The target was a DUF2171 domain-containing protein from Nitrososphaerota, possibly a single domain of the full protein. Its binding site comprised exposed strands, neighbouring loops and the N-terminal region. All complex structures and binding outcomes were computed predictions, not measurements.

Target sequence: MSEPAILNWERVMHKNVRSHDGVDVGTIIADDADTVTIYKGSGREYKLPKTLVEGFNGAEVWLGVTYRELMSYKIQ

Starting minibinder sequence: SFLDRAVALWRRTKARTPEAKRLLRRLAPELFERGRFREGRELIAEAARTYAGEPELVVRMWRRVARTAADEDVRYFARRQIDRILQ

Backbone model:
């Protein structure tokens, strides 16, 4: 059985998200079983599969994809 | 700082001595402890590329992070990296 990328998703609510290469992606505003929603501002949101999440360090959530790769997952 | 100079030295020399590898294992936990998460990840990834064929070194680097990090989320992240390597 594989372990989830995040130990407790409640702890990540409202935390900042960074791409693998360190670019600010936005803030977590919601999650469901398979996805996480990130608010970037000005009405922009990303709904991303949780499989893209690399981990959490207590302060910020880190994605396993670069910012450029992330653009293929836009929800707008 | 000592940490930054030590990382820079390892990057310049990339020595294959046991001493250099021991240094590397101490440097990574220090970066994570100081909240320099990306730099810690990058150091370990760079070590993996430099010492290709020695996955046990990378496992030992992550194990030291898992043992010494104060933050439980960082410890969890490190254990996950070990599992991914060993699977």

Binder helix 3 initially lay against target His20, Asp21, Glu54, Asn57 and Trp62. Helix 5 met the target's N-terminal region and the stretch from Glu54 to Gly58. Each candidate was built from the best design so far, the incumbent.

## Candidate 1: Phe37Asn

Binder Phe37, in helix 3, rested against target Asn57 and Trp62. With Phe37Asn, predicted affinity worsened. No reliable pose emerged, suggesting that a small amide could not replace the ring against the tryptophan.

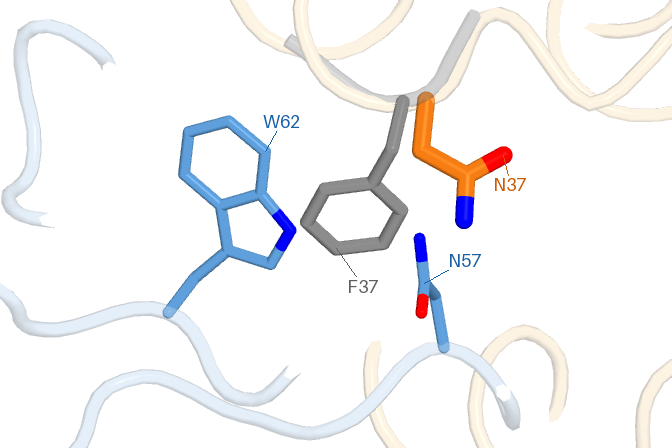
Phe37Asn overlaid on the earlier pose, with the old side chain gray, the new one orange, and target Asn57 and Trp62 blue. Dashes in these pictures mark polar contacts in a single prediction; the text goes by what most predictions agree on, which may be fewer bonds.

## Candidate 2: Arg38Glu

In helix 3, binder Arg38 touched target Asp21 and Trp62 and hydrogen-bonded to the Asp21 backbone. The prediction for Arg38Glu was, in a word, worse. The binder's placement was uncertain; glutamate could not donate that hydrogen bond and may have been repelled by Asp21.

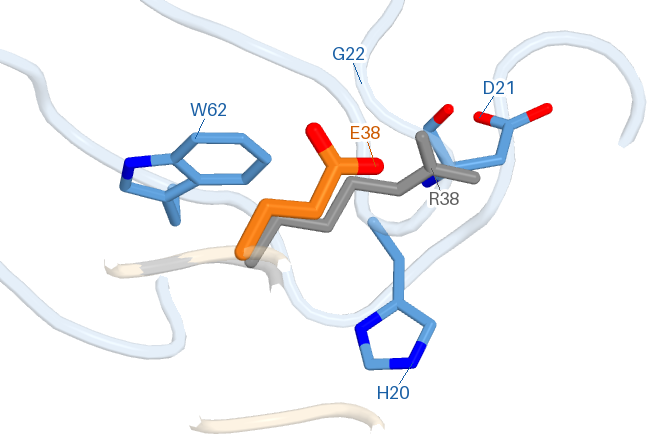
Arg38Glu on the earlier pose, with target His20, Asp21, Gly22 and Trp62.

## Candidate 3: Phe77Leu

Binder Phe77, in helix 5, covered target Glu54 and Gly55. As a result of Phe77Leu, computed affinity decreased. No dependable complex was obtained. A flat ring probably suited the exposed backbone at glycine better than a branched chain.

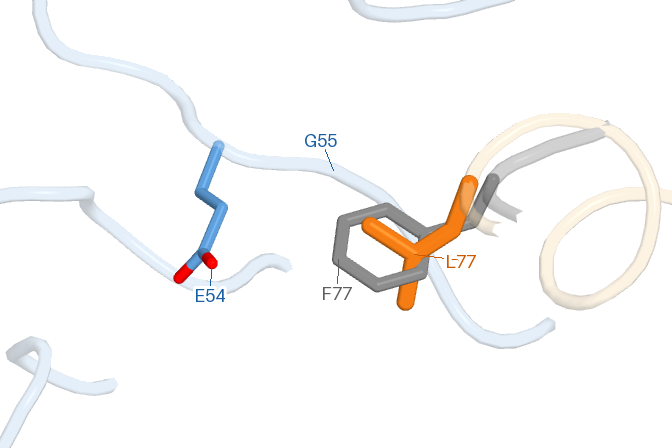
Phe77Leu on the earlier pose, with target Glu54 and Gly55.

## Candidate 4: Asp73Gly and Phe77Asp

In helix 5, binder Asp73 formed a salt bridge with target Arg11 and touched Phe56, Asn57 and Gly58, while binder Phe77 covered target Glu54 and Gly55. Together, Asp73Gly and Phe77Asp seemed to hurt predicted binding. The pose was unresolved. Losing the bridge, loosening the helix and placing an acid beside Glu54 were all plausible causes.

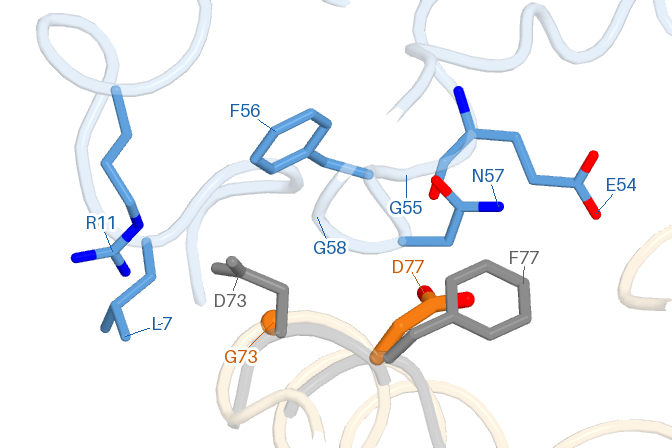
Asp73Gly and Phe77Asp on the earlier pose, near target Arg11 and Glu54 through Gly58.

## Candidate 5: Val74His

Val74His replaced a helix 5 valine that sat against target Asn57. The variant was predicted to be the weaker binder. It could not be placed reliably, perhaps because the larger, polar imidazole crowded the target loop.

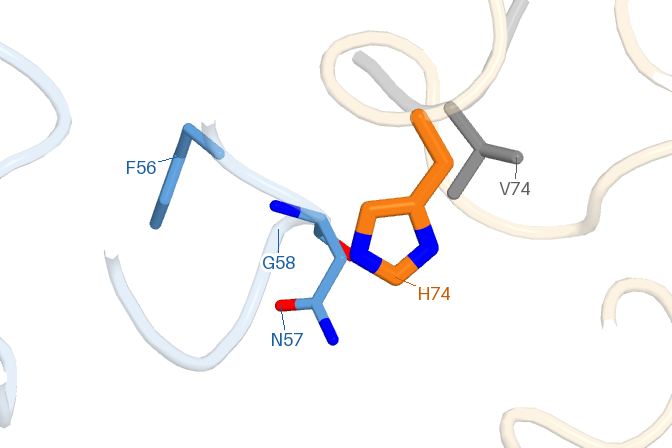
Val74His on the earlier pose, with target Phe56, Asn57 and Gly58.

## Candidate 6: Asp73Tyr

Asp73Tyr exchanged the binder's salt-bridge partner for target Arg11 for an aromatic residue. This gave a weaker predicted hit than the incumbent. No clear binding mode appeared, consistent with lost charge pairing or excess bulk beside target Phe56 through Gly58.

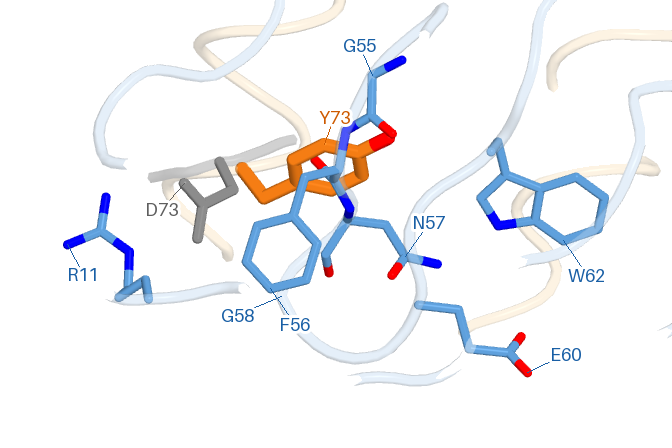
Asp73Tyr on the earlier pose, near target Arg11, Phe56, Asn57 and Gly58.

## Candidate 7: Asp71Thr and Arg80Trp

Binder loop residue Asp71 only grazed target Asn57 and Gly58. Arg80, in helix 5, touched target Pro4 and Ala5 and hydrogen-bonded to the Pro4 and Glu54 backbones. With Asp71Thr and Arg80Trp, modelled affinity worsened. The pose was uncertain. Tryptophan may have been too bulky, but neither substitution was tested alone.

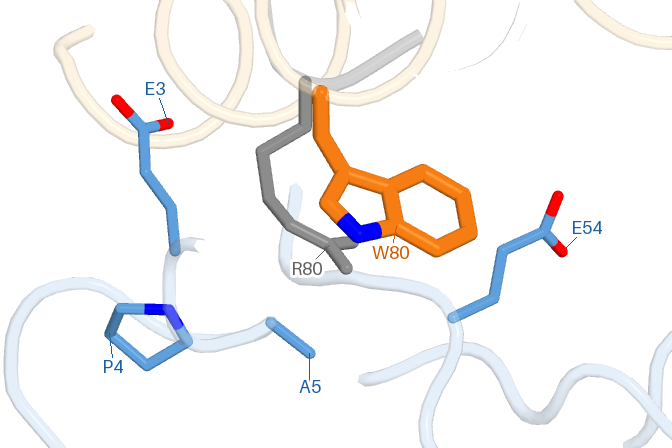
Arg80Trp on the earlier pose, with target Glu3, Pro4, Ala5 and Glu54.

## Candidate 8: Phe37Arg

Phe37Arg put a flexible cation where the binder's ring had met target Asn57 and Trp62. In short, predicted binding was worse. No trustworthy pose resulted. As with asparagine, the likely cost was hydrophobic packing against Trp62.

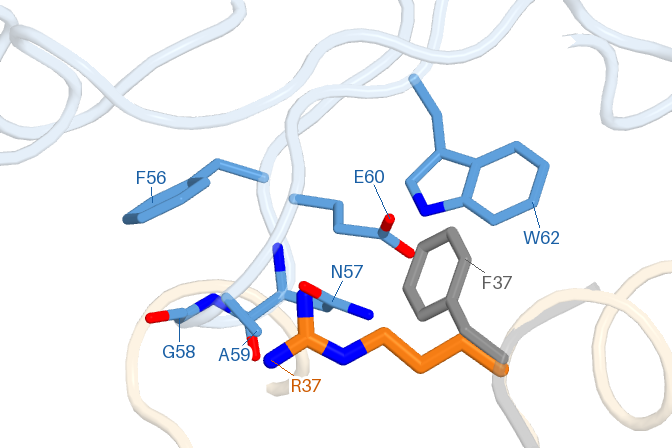
Phe37Arg on the earlier pose, near target Asn57, Glu60 and Trp62.

## Candidate 9: Ala45Phe

Binder Ala45, in helix 3, had no consistent contact with the target. As a result of Ala45Phe, predicted affinity increased greatly, and this candidate replaced the starting design as incumbent. The ring lay against target His20 and Glu54, probably covering surface that alanine could not reach. Binder Arg38 meanwhile lost its contacts with target Asp21 and approached the similarly charged Arg18.

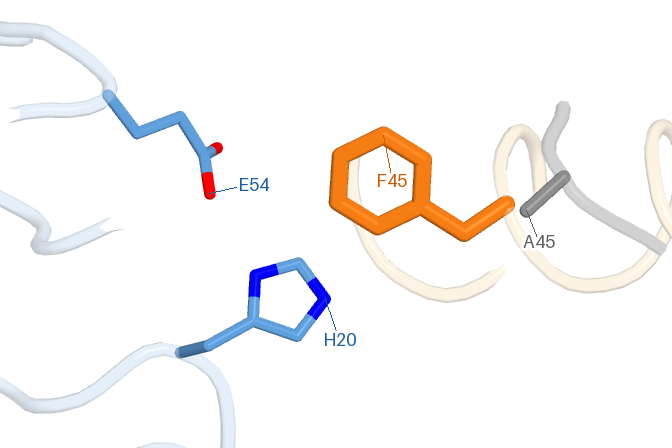
Ala45Phe with target His20 and Glu54.

## Candidate 10: Tyr76His

Binder Tyr76, in helix 5, hydrogen-bonded to the target Pro4 backbone and leaned on Ile6 and Leu7. Tyr76His appeared to hurt modelled binding. The binder adopted a different pose, in which histidine made no persistent target contact. The smaller, more polar ring may have anchored this hydrophobic patch less well.

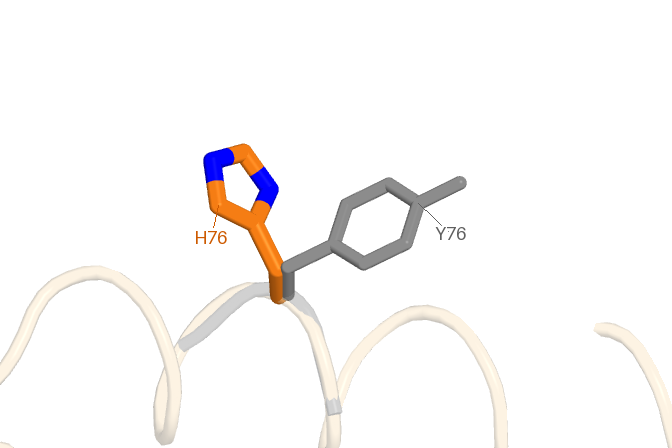
Tyr76His with the old binder overlaid on the new pose and no target residue close enough to draw.

## Candidate 11: Gln81Arg and Asp83Glu

In helix 5, binder Gln81 scarcely reached target Glu54, and binder Asp83 lay near another acid, target Glu3. The variant with Gln81Arg and Asp83Glu was predicted to be the stronger binder and became the incumbent. Arg81 hydrogen-bonded to the Glu54 backbone, while Glu83 remained near Glu3. The new bond was a plausible explanation, although the two contributions were not separated.

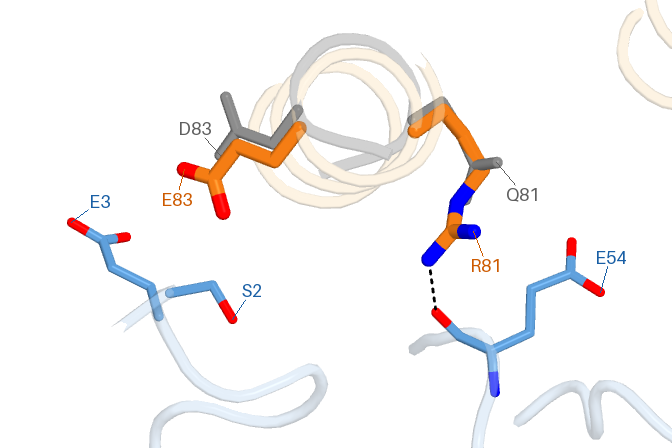
Gln81Arg and Asp83Glu with target Ser2, Glu3 and Glu54.

## Candidate 12: Arg41Phe and Glu42Tyr

In helix 3, binder Arg41 hydrogen-bonded to the backbone and side chain of target His20, formed a salt bridge with Glu54 and touched Trp62. Binder Glu42 only brushed His20. Arg41Phe with Glu42Tyr gave a weaker predicted hit than the incumbent.

The pose shifted. Phe41 met target Asn57 and Trp62, contacts that binder Phe37 lost, while Tyr42 hydrogen-bonded to target Arg18 and Glu60 and touched Trp62. These and other new contacts apparently did not make up for the arginine's polar network.

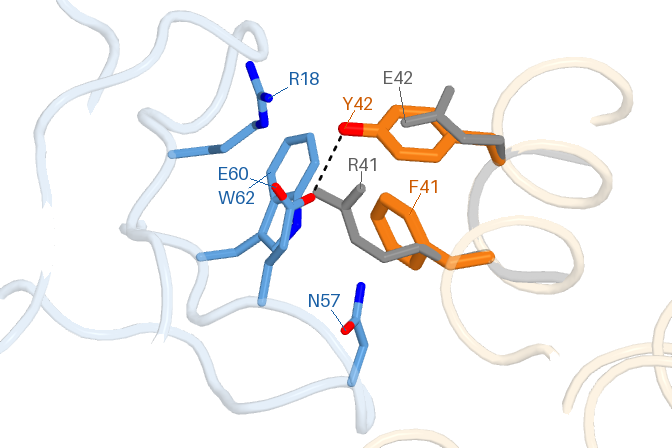
Arg41Phe and Glu42Tyr, with the old binder on the new pose, beside target Arg18, Asn57, Glu60 and Trp62.

## Candidate 13: Glu46Asp and Tyr76His

Binder Glu46, in helix 3, had no stable target partner. Binder Tyr76 now touched target Glu3 and Leu7 and bonded to the Pro4 backbone. With Glu46Asp and Tyr76His, computed affinity worsened sharply.

Histidine kept those contacts and added a hydrogen bond to Glu3. Binder Glu72 gained contacts with target Leu7 and Arg11, whereas binder Arg81 lost its bond to target Glu54. These changes did not readily explain so large a decline.

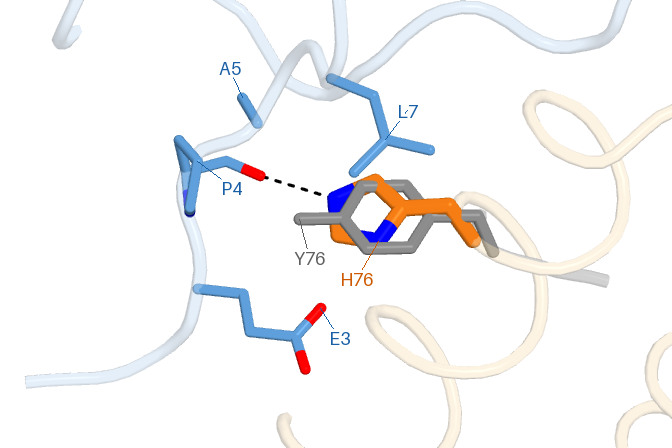
Tyr76His with target Glu3, Pro4, Ala5 and Leu7.

## Candidate 14: Arg38Gln

Binder Arg38 now rested on target Gly22 and Trp62, close to Arg18. The prediction for Arg38Gln was, simply put, far worse. No convincing pose was found. Arginine's reach and charge on this largely acidic site may have outweighed any repulsion from Arg18.

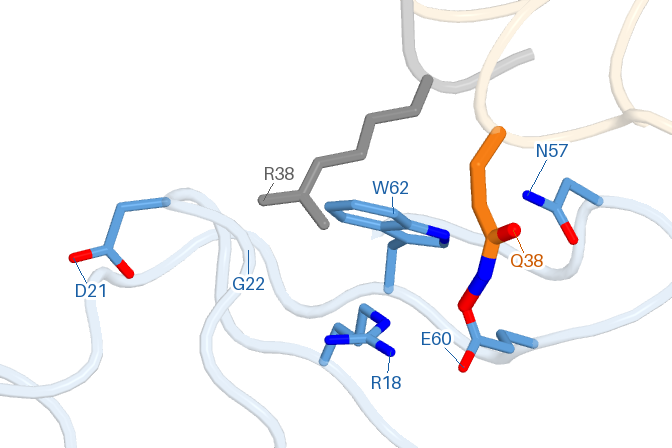
Arg38Gln near target Arg18, Asp21, Gly22 and Trp62.

## Candidate 15: Arg41Lys

Arg41Lys preserved the charge of the binder residue linking target His20, Glu54 and Trp62. As a result of the substitution, expected affinity fell steeply. The complex was poorly defined, suggesting that lysine's single amine could not reproduce the hydrogen bonding of a planar guanidinium group.

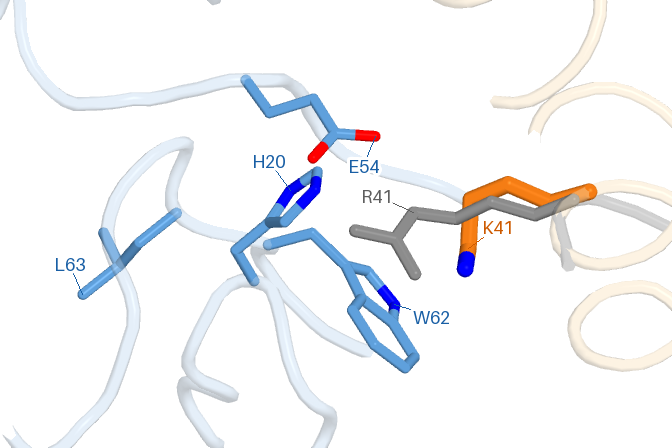
Arg41Lys on the earlier pose, with target His20, Glu54, Trp62 and Leu63.

## Candidate 16: Tyr76Arg

Tyr76Arg replaced the binder ring that met target Glu3, Pro4 and Leu7. The change seemed to hurt predicted binding severely. The binder sat differently, and arginine found no lasting partner. Aromatic packing probably mattered more here than a possible charge pair with Glu3.

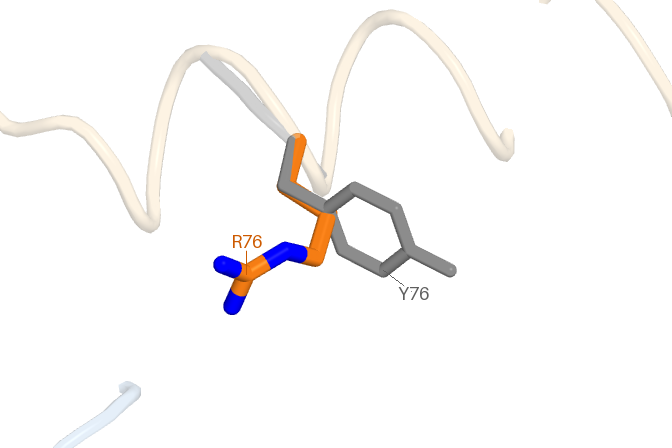
Tyr76Arg with the old binder overlaid on the new pose and no target residue within drawing range.

## Candidate 17: Asp73Ala

Asp73Ala trimmed the binder side chain that paired with target Arg11 and lay along Phe56 through Gly58. The variant was modelled as much the weaker binder. Its placement was unreliable. Since both small and large neutral replacements fared worse, the carboxylate itself was probably important.

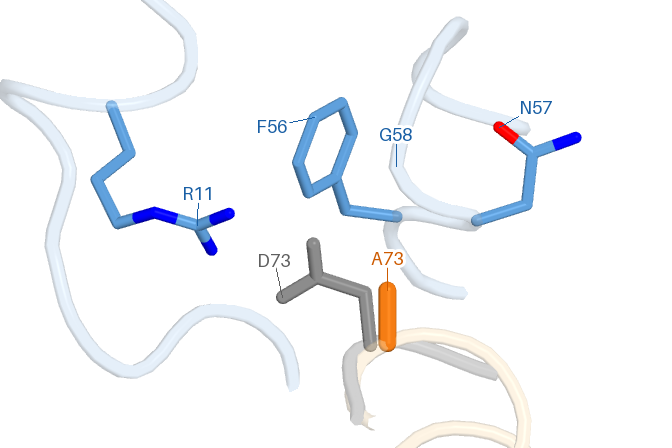
Asp73Ala on the earlier pose, with target Arg11, Phe56, Asn57 and Gly58.

## Candidate 18: Arg80Val

Binder Arg80 now hydrogen-bonded to the target Glu3 backbone and lay along Glu3, Pro4 and Ala5. Arg80Val gave a stronger predicted hit than the incumbent and was retained. Valine touched only Ala5, while binder Arg84 took over the bond to Glu3. A compact side chain may have let the target's N-terminus settle against helix 5, which would also fit the earlier result involving tryptophan.

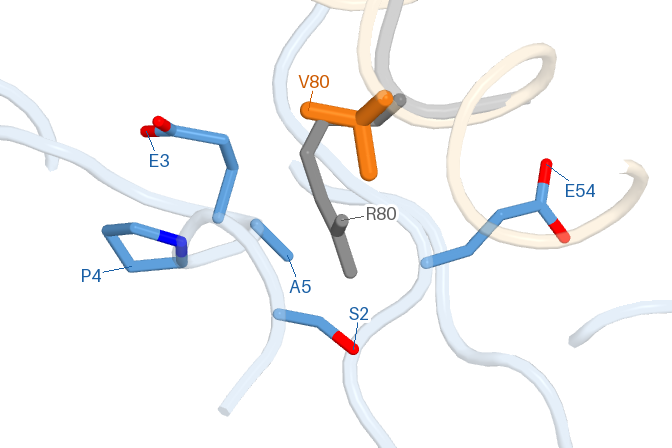
Arg80Val with target Ser2, Glu3, Pro4, Ala5 and Glu54.

## Final design and target preferences

Candidate 18 was the best overall, carrying Ala45Phe, Arg80Val, Gln81Arg and Asp83Glu. Its predicted binding was far better than that of the starting design, and its interface was modelled with confidence.

Final sequence: SFLDRAVALWRRTKARTPEAKRLLRRLAPELFERGRFREGRELIFEAARTYAGEPELVVRMWRRVARTAADEDVRYFARVRIERILQ

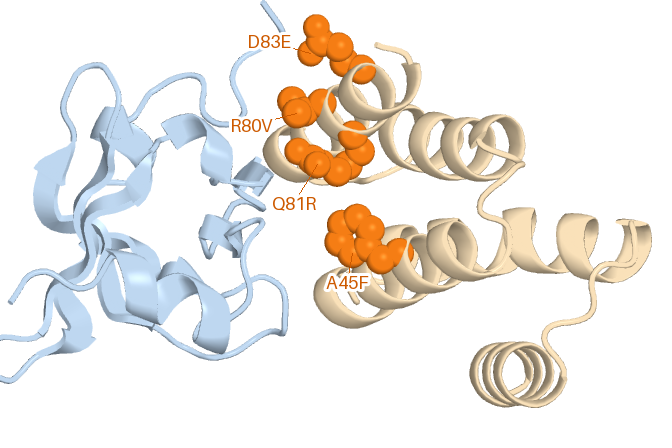
The final complex, with the target pale blue, the binder pale orange and side chains that differ from the start as orange spheres.

On binder helix 3, the predictions favored aromatic rings at position 37, against target Asn57 and Trp62, and at position 45, against target His20 and Glu54, where the largest gain arose. They favored arginine at 38, over target Gly22 and Trp62, and at 41, bridging target His20 and Glu54.

On helix 5, they favored aspartate at 73 for target Arg11, valine over histidine at 74, tyrosine at 76 for target Pro4 and Leu7, phenylalanine at 77 over target Glu54 and Gly55, and compact valine at 80 beside target Ala5. Binder Arg81 and Glu83 were favored as a pair, and in the final model they bonded to the backbones of target Glu54 and Glu3, respectively.

The predictions disfavored replacing the interface aromatics with smaller or charged residues, removing the acid at 73, and exchanging the arginines at 38 and 41. Even conservative substitutions such as Arg41Lys and Phe77Leu lowered predicted affinity, suggesting that side-chain shape mattered alongside charge and hydrophobicity.